# Binding the strands and loops of a DUF2442 domain

A binder for this site must cover greasy side chains and satisfy polar ones on the same small surface. The target, a DUF2442 domain-containing protein from Bacteroidota, presents strands and loops where aromatic rings lie among serines and aspartates. Burying the rings is generally favorable, but burying a charge or hydroxyl without a partner has a cost.

Target sequence: MGLFKDNITVDIDDNYLYLVIDNITYNFELKKISQRLYNANISDKKKFVLSPSKYGIHWFAIDEDLSISALLKMQTDI

Starting binder, a 94-residue minibinder: MFEKKLKKILEEFFKKAKGKSRKEIKKLAKEYVKKLKKLIEEQEGVSPQELYYKISLIAEKMAREYKDPAILMLPFKLIGELDKEGLIKIEYNN

Predicted complex (target, then binder):
Amino acid sequence: MGLFKDNITVDIDDNYLYLVIDNITYNFELKKISQRLYNANISDKKKFVLSPSKYGIHWFAIDEDLSISALLKMQTDI
Amino acid sequence: MFEKKLKKILEEFFKKAKGKSRKEIKKLAKEYVKKLKKLIEEQEGVSPQELYYKISLIAEKMAREYKDPAILMLPFKLIGELDKEGLIKIEYNN
């Protein structure tokens, strides 16, 4: 299982988190995955980093963490 | 020397922070930033951005070896406080 590749792109707007992995876009509703992130202003939403191995995303302004593998599991299983 | 000392400080932080609340972890992170400040000040010719990458890589590798979800995201807590103190410079992906 090649969970993480060099071409992981993260983007975010007021309502959605977008992951682009191997040219496939995955959409996640913020209010379903993190109320803390949903309630943050757009400037804070955009201040994130991918971990060095790209297993997680961290928002330093609001102290929120999301696991990329956990997010992807939401897309394949309910 | 730097890596060895860093690993000792990180190990202690992980053990004390495991299972703690978000507020308690933030308090512990601030305490451990003081220890890391002394270690960082011993580094010559290393930029804040370079320190960010070096510390983040070591911390993530250590956290992953515990194979414990409670520990896996703890490195970010220290990195955030180090950045607030101006000791490293976070490089955002966006």

All structures and outcomes here are computed predictions, and none comes from an experiment. Each trial mutates the reference, meaning the best binder so far, and is judged against it. Mutations carry forward only when a trial becomes the reference.

## Helix 4 and the target's Y55 and aspartates

Trial 1 makes L72M and M73F in the binder's helix 4, a pair expected to help greatly. M72 keeps leucine's backbone hydrogen bond and packing with the target's Y55. F73 retains methionine's contacts with the target's Y55 and D65 and adds G56 and S67. A flat ring plausibly suits the exposed backbone around a glycine, though the two mutations share the credit. This design becomes the reference.

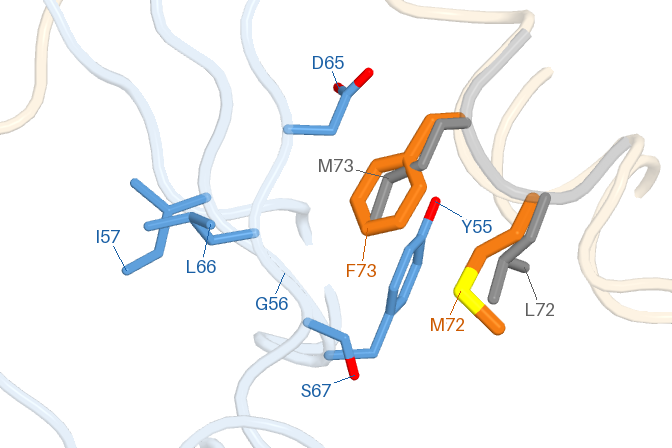
L72M and M73F near the target's Y55, G56, D65 and S67, with old side chains gray, new ones orange and target residues blue. Dashes in these pictures mark polar contacts in a single prediction; the text follows the consensus of the predictions, so the two can differ.

In trial 2, F73M with K77L is expected to hurt badly. Methionine gives up the target's G56 and S67, while leucine trades lysine's salt bridges to the target's D63 and D65 for a glancing contact. Both lost packing and a greasy group beside carboxylates could contribute.

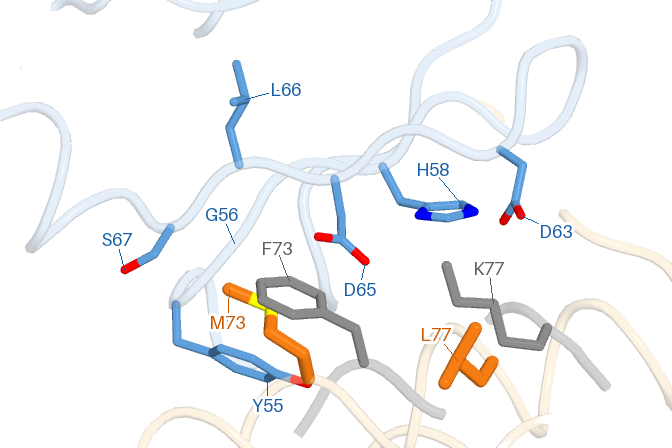
F73M and K77L with the target's Y55, G56, D63 and D65.

Trial 3 pairs M72L with K77R and is expected to hurt. R77 keeps the salt bridges to the target's D63 and D65, but the binder's R22 stops packing on D63, perhaps through crowding. L72 loses the backbone hydrogen bond to the target's Y55, although leucine makes that bond in the starting design.

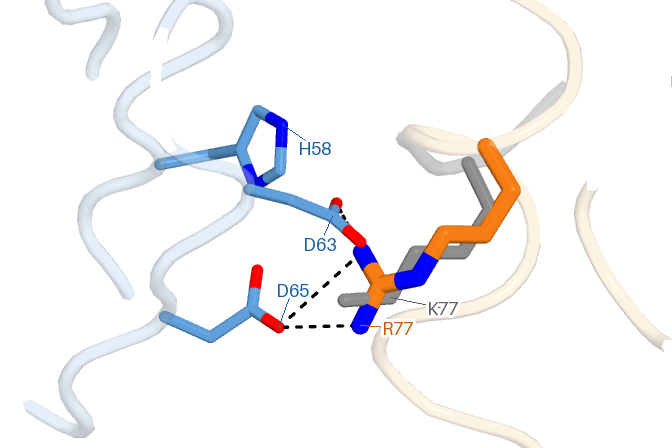
K77R beside the target's H58, D63 and D65.

For trial 4, which combines R22Y, R64N, F73L and F76A, the prediction is much worse. Y22 loses arginine's salt bridge to the target's D63, and N64 moves from the target's Y55 to M1. Of their rings' target contacts, L73 keeps only D65 and A76 only H58. The losses are too widespread to blame one mutation.

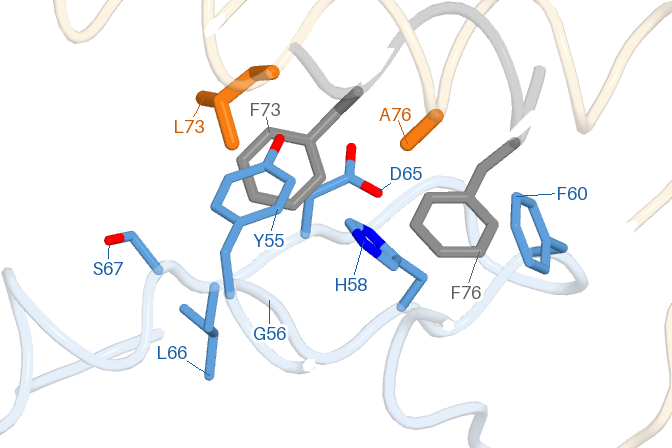
F73L and F76A facing the target's Y55, H58, F60 and D65.

Trial 5 brings F73M and Y92L, with a large expected loss. M73 leaves the target's Y55 and G56. In the binder's tail, Y92 packs on the target's K47, F48 and F60, whereas leucine only grazes F60. Neither aliphatic side chain seems to replace a ring's broad face.

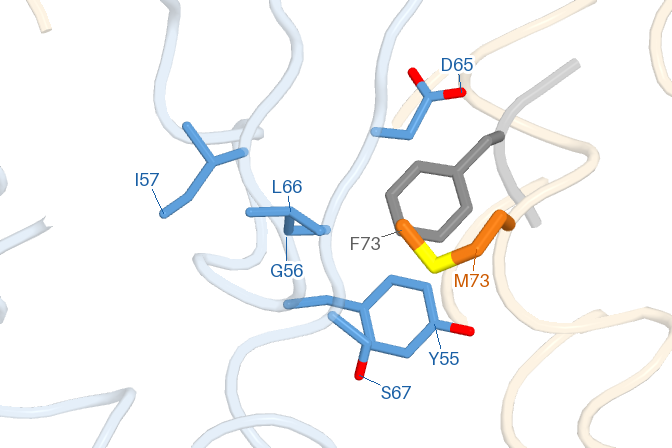
F73M among the target's Y55, G56, D65 and S67.

## The surface around the target's F60 and its borders

F76D and N93V, in trial 6, are expected to hurt severely. D76 forms hydrogen bonds with the target's Y55 and H58, but abandons V49 and S51 and brings negative charge near D65. V93 keeps the backbone pairing with the target's F48 while losing V49 and L50. The new hydrogen bonds probably cannot repay the lost packing and the repulsion.

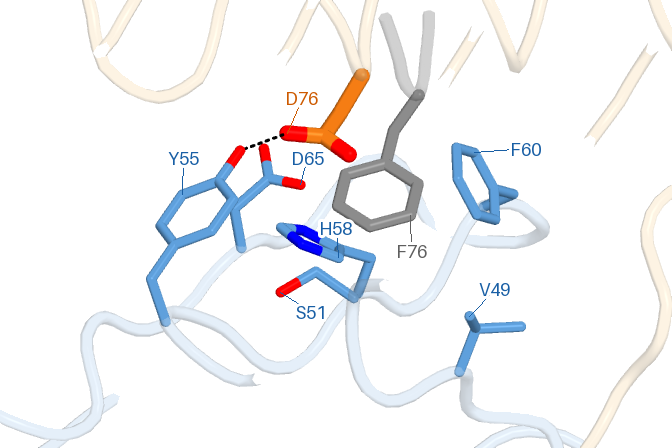
F76D with the target's V49, Y55, H58, F60 and D65.

Trial 7 enlarges two side chains through L57Y and G80F, and is expected to hurt. Y57 adds a backbone hydrogen bond to the target's P52, and F80 packs on the target's F60, which glycine hardly reaches. However, the binder's E60 loses its packing on the target's S51 and P52, and F73 leaves the target's Y55. The added bulk may shift the whole binder.

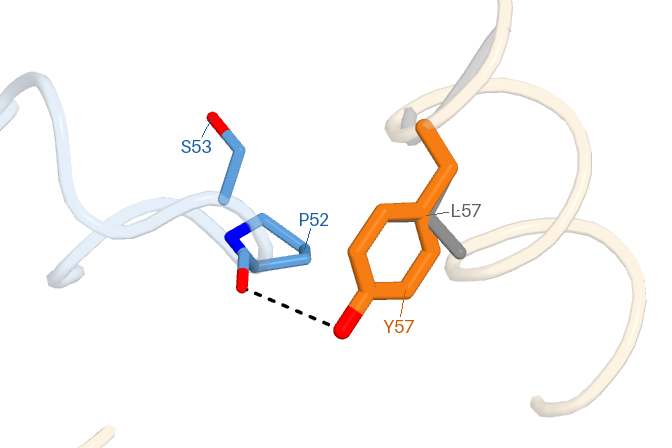
L57Y by the target's P52 and S53, with the old binder laid onto the new pose.

A steep drop is predicted for trial 8, R22N with E91F. R22, in helix 2, binds the target's D63 through a salt bridge and a backbone hydrogen bond, whereas the shorter, neutral asparagine makes no lasting contact. Position 91 only brushes the target's V49 either way. Losing arginine is the likelier cause, even though it sits near the target's positive R36.

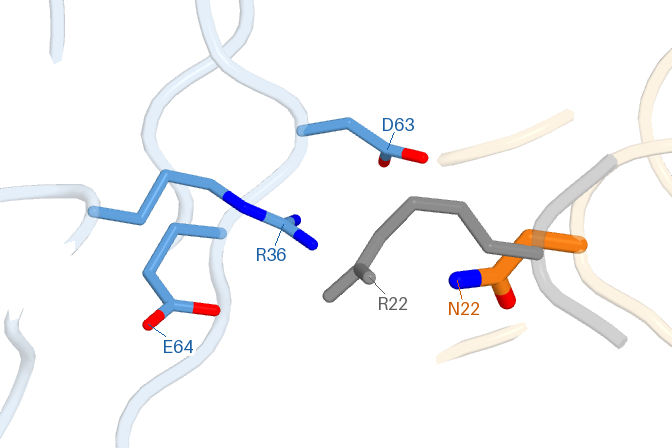
R22N near the target's R36, D63 and E64.

Trial 9, F76Y plus N94K, is expected to hurt. Y76 keeps the target's S51, H58 and F60 but loses V49, suggesting that the hydroxyl alters how the ring sits. At the binder's C-terminus, K94 gives up asparagine's packing on the target's K46 and F48.

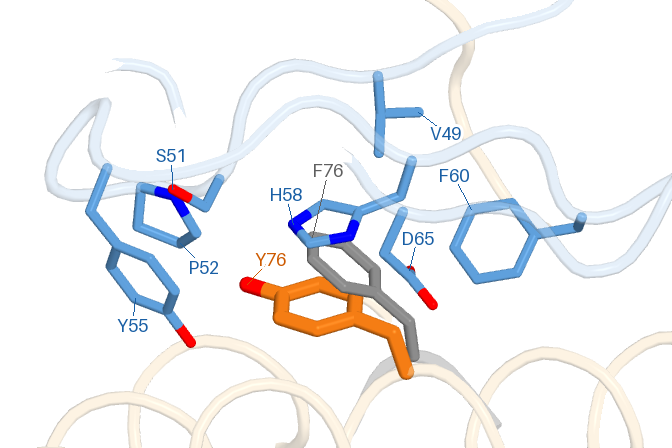
F76Y with the target's V49, S51, H58 and F60.

## Helix 3 and the target's P52 loop

Trial 10 introduces E60D and I79Q, which together are expected to help. The binder's D60 keeps glutamate's hydrogen bonds to the backbone and side chain of the target's S53, while shedding packing on S51 and Y55. Q79 packs on the target's F60 as isoleucine does. The shorter acid may hold the same bonds with less flexibility to lose, but the contacts show no obvious gain. This is the new reference.

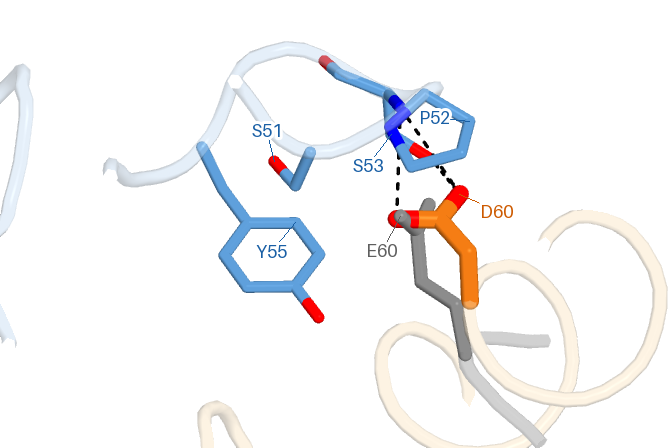
E60D against the target's S51, P52, S53 and Y55.

With L57F and K77R, trial 11 is expected to hurt. F57 packs on the target's P52 just as leucine does. R77 keeps lysine's salt bridges, and again the binder's R22 loses its packing on the target's D63. The repeat of trial 3 suggests that the arginines compete for space.

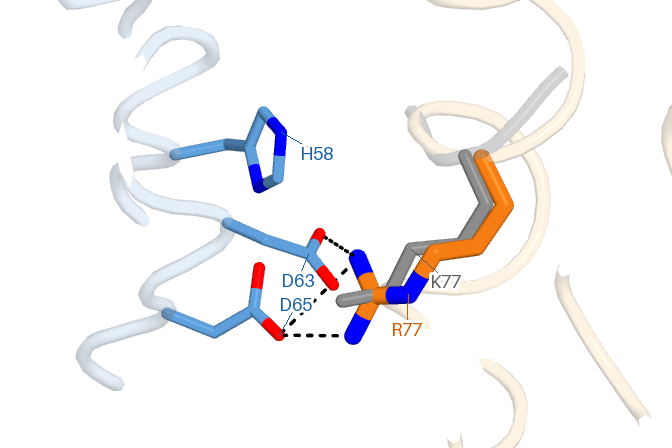
K77R facing the target's H58, D63 and D65.

## The binder's rings and the target's acidic edge

Trial 12 makes F73I and Y92D, and the expected harm is large. No reliable pose emerges, so new contacts cannot be read. The mutations remove rings that cover the target's Y55 and G56 at one end of the site and K47, F48 and F60 at the other.

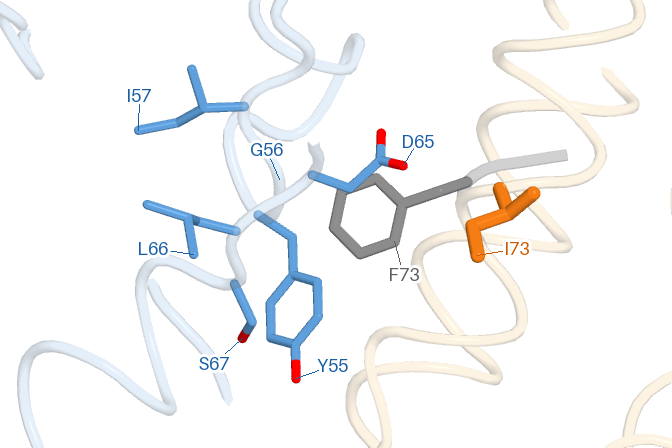
F73I and the target's Y55, G56, D65 and S67.

A63R, F76M, K77H and Y92W make up trial 13, also expected to hurt heavily. They replace a small residue near the target's Y55, both rings on its F60, and the lysine bridging its D63 and D65. The placement is again too uncertain to assign a cause.

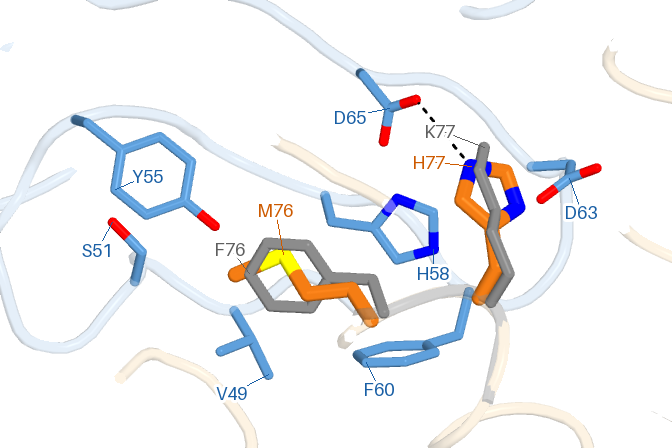
F76M and K77H with the target's H58, F60, D63 and D65.

Trial 14 combines F73L with G80W and is predicted to do far worse. L73 only skims the target's D65, and the binder's M72 loses its hold on the target's Y55. W80 reaches the target's F60, but as in trial 7, a large ring in glycine's place may push helix 4 out of position.

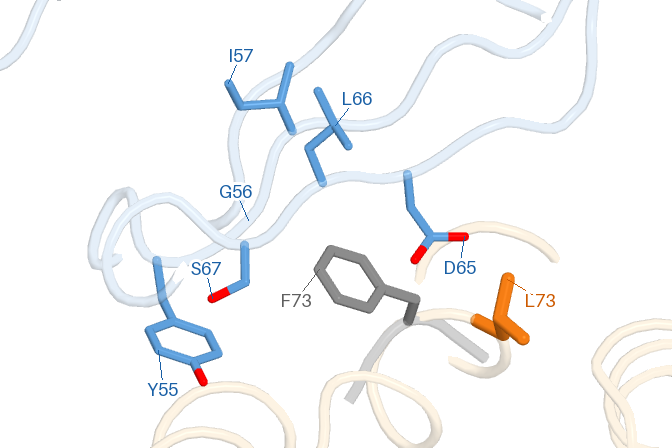
F73L near the target's Y55, G56, D65 and S67.

In trial 15, I25R, Y52D, K77Q and N94K are together expected to help. Q77 replaces lysine's salt bridges with a hydrogen bond to the target's D63. The binder's R22 gains a salt bridge to the target's D65 and leaves R36, while the binder's K26 pairs with the target's D63. Neutral glutamine may make way for these helix 2 charges, though no mutation is isolated. The binder's D60 also gains a hydrogen bond to the target's Y55. R25 and D52 make no stable target contact, and K94 makes less than asparagine. All four carry into the new reference.

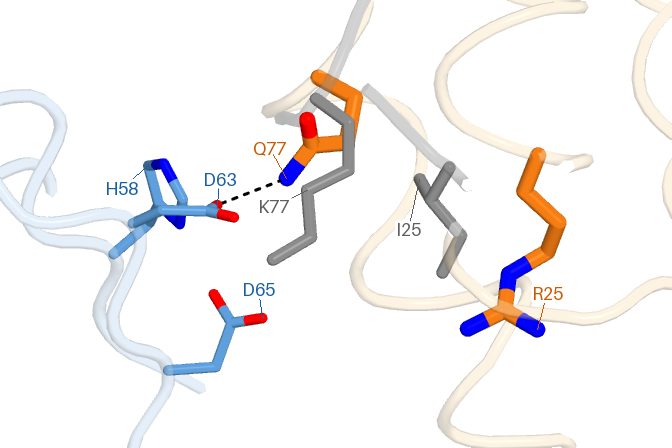
K77Q and I25R, with the target's H58, D63 and D65.

## The binder's tail and its neighbors at the interface

Trial 16 makes E65D, F76Y, Q77M and Y92W, a set expected to hurt greatly. The binder's position 65 stays out of contact. Y76 adds hydrogen bonds to the target's S51 and G56, and W92 adds packing on its V49. However, M77 and the binder's K26 both let go of the target's D63, and leaving that charge less well paired may outweigh the gains.

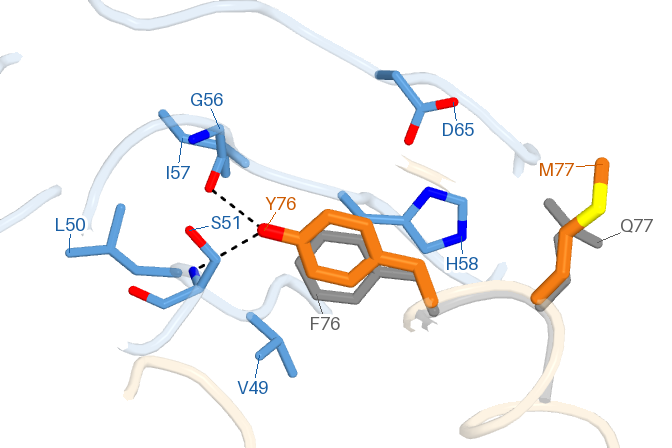
F76Y and Q77M near the target's S51, G56, H58 and D65.

The forecast for trial 17, D60S with Y92W, is sharply worse. Serine keeps a hydrogen bond to the target's S53 side chain but loses those to its backbone and to Y55. W92 retains tyrosine's contacts and adds the target's V49. The lost bonds are a plausible cause, though tryptophan may also fit poorly.

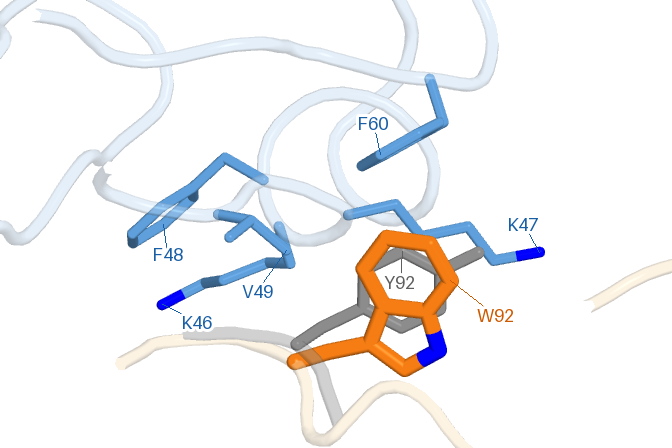
Y92W against the target's K47, F48, V49 and F60.

Trial 18 joins R22P, E65K, E91H and Y92L, and much harm is expected. P22 loses arginine's salt bridges to the target's D63 and D65, and proline can also disrupt a helix. L92 loses the target's F48. The binder's K65 stays clear of the target and H91 only grazes its V49, so positions 22 and 92 are the likelier causes.

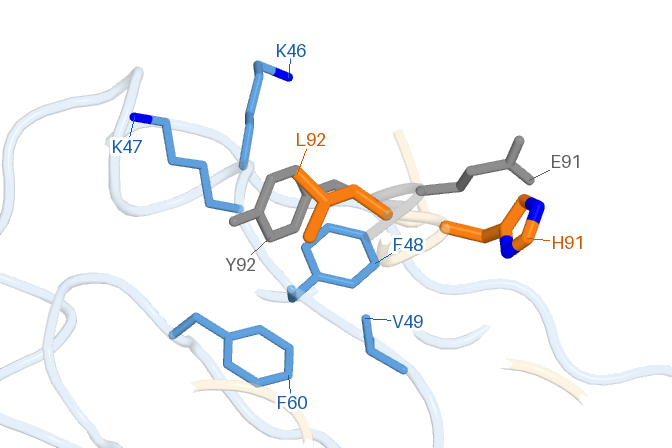
Y92L and E91H by the target's K47, F48, V49 and F60.

D60E and F73M, in trial 19, are expected to hurt considerably. The binder's E60 still bonds to the target's S53 but trades its hydrogen bond to Y55 for packing. M73 exchanges the target's G56 and L66 for S67, and the binder's F76 leaves the target's F60. Each mutation undoes part of an earlier gain.

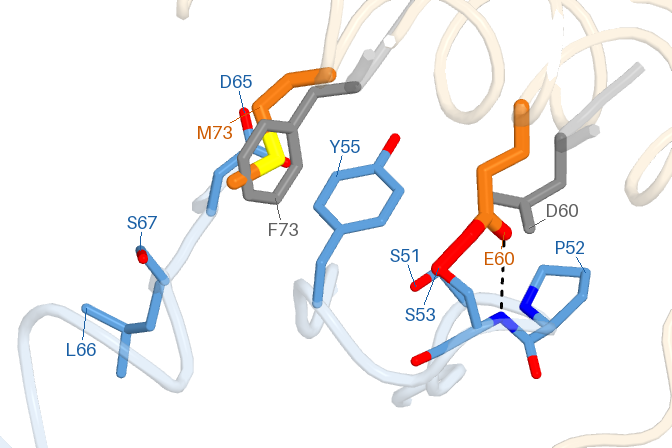
D60E and F73M with the target's P52, S53, Y55 and D65.

## The whole interface

The best design is that of trial 15, carrying I25R, Y52D, E60D, L72M, M73F, K77Q, I79Q and N94K. It is predicted to be far better than the start, and its modelled interface is confident.

Final binder: MFEKKLKKILEEFFKKAKGKSRKERKKLAKEYVKKLKKLIEEQEGVSPQELDYKISLIADKMAREYKDPAIMFLPFQLQGELDKEGLIKIEYNK

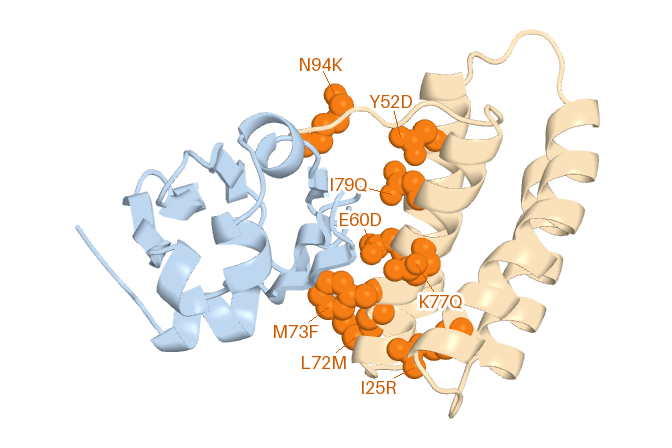
The final complex, with the target pale blue, the binder pale orange and side chains that differ from the start shown as orange spheres.

The predictions favor three aromatic anchors on the binder: F73 over the target's Y55 and G56, F76 over its V49, H58 and F60, and Y92 against its K47, F48 and F60. Every trial that replaces one fares worse, although always alongside other mutations. Backbone hydrogen bonds support these rings, from the binder's M72 to the target's Y55 and from the binder's N93 to the target's F48.

At the polar edges, the predictions favor a short acid at binder position 60 for the target's S53 and Y55. For the target's D63 and D65, they favor the positive binder residues R22 and K26, with a neutral hydrogen bonder such as glutamine at 77. They disfavor losing R22, placing arginine or a greasy residue at 77, putting an acid at 76, and adding large rings at 57 or 80. On this surface, extra contacts appear to be worth little if they disturb the anchors or leave the target's aspartates without partners.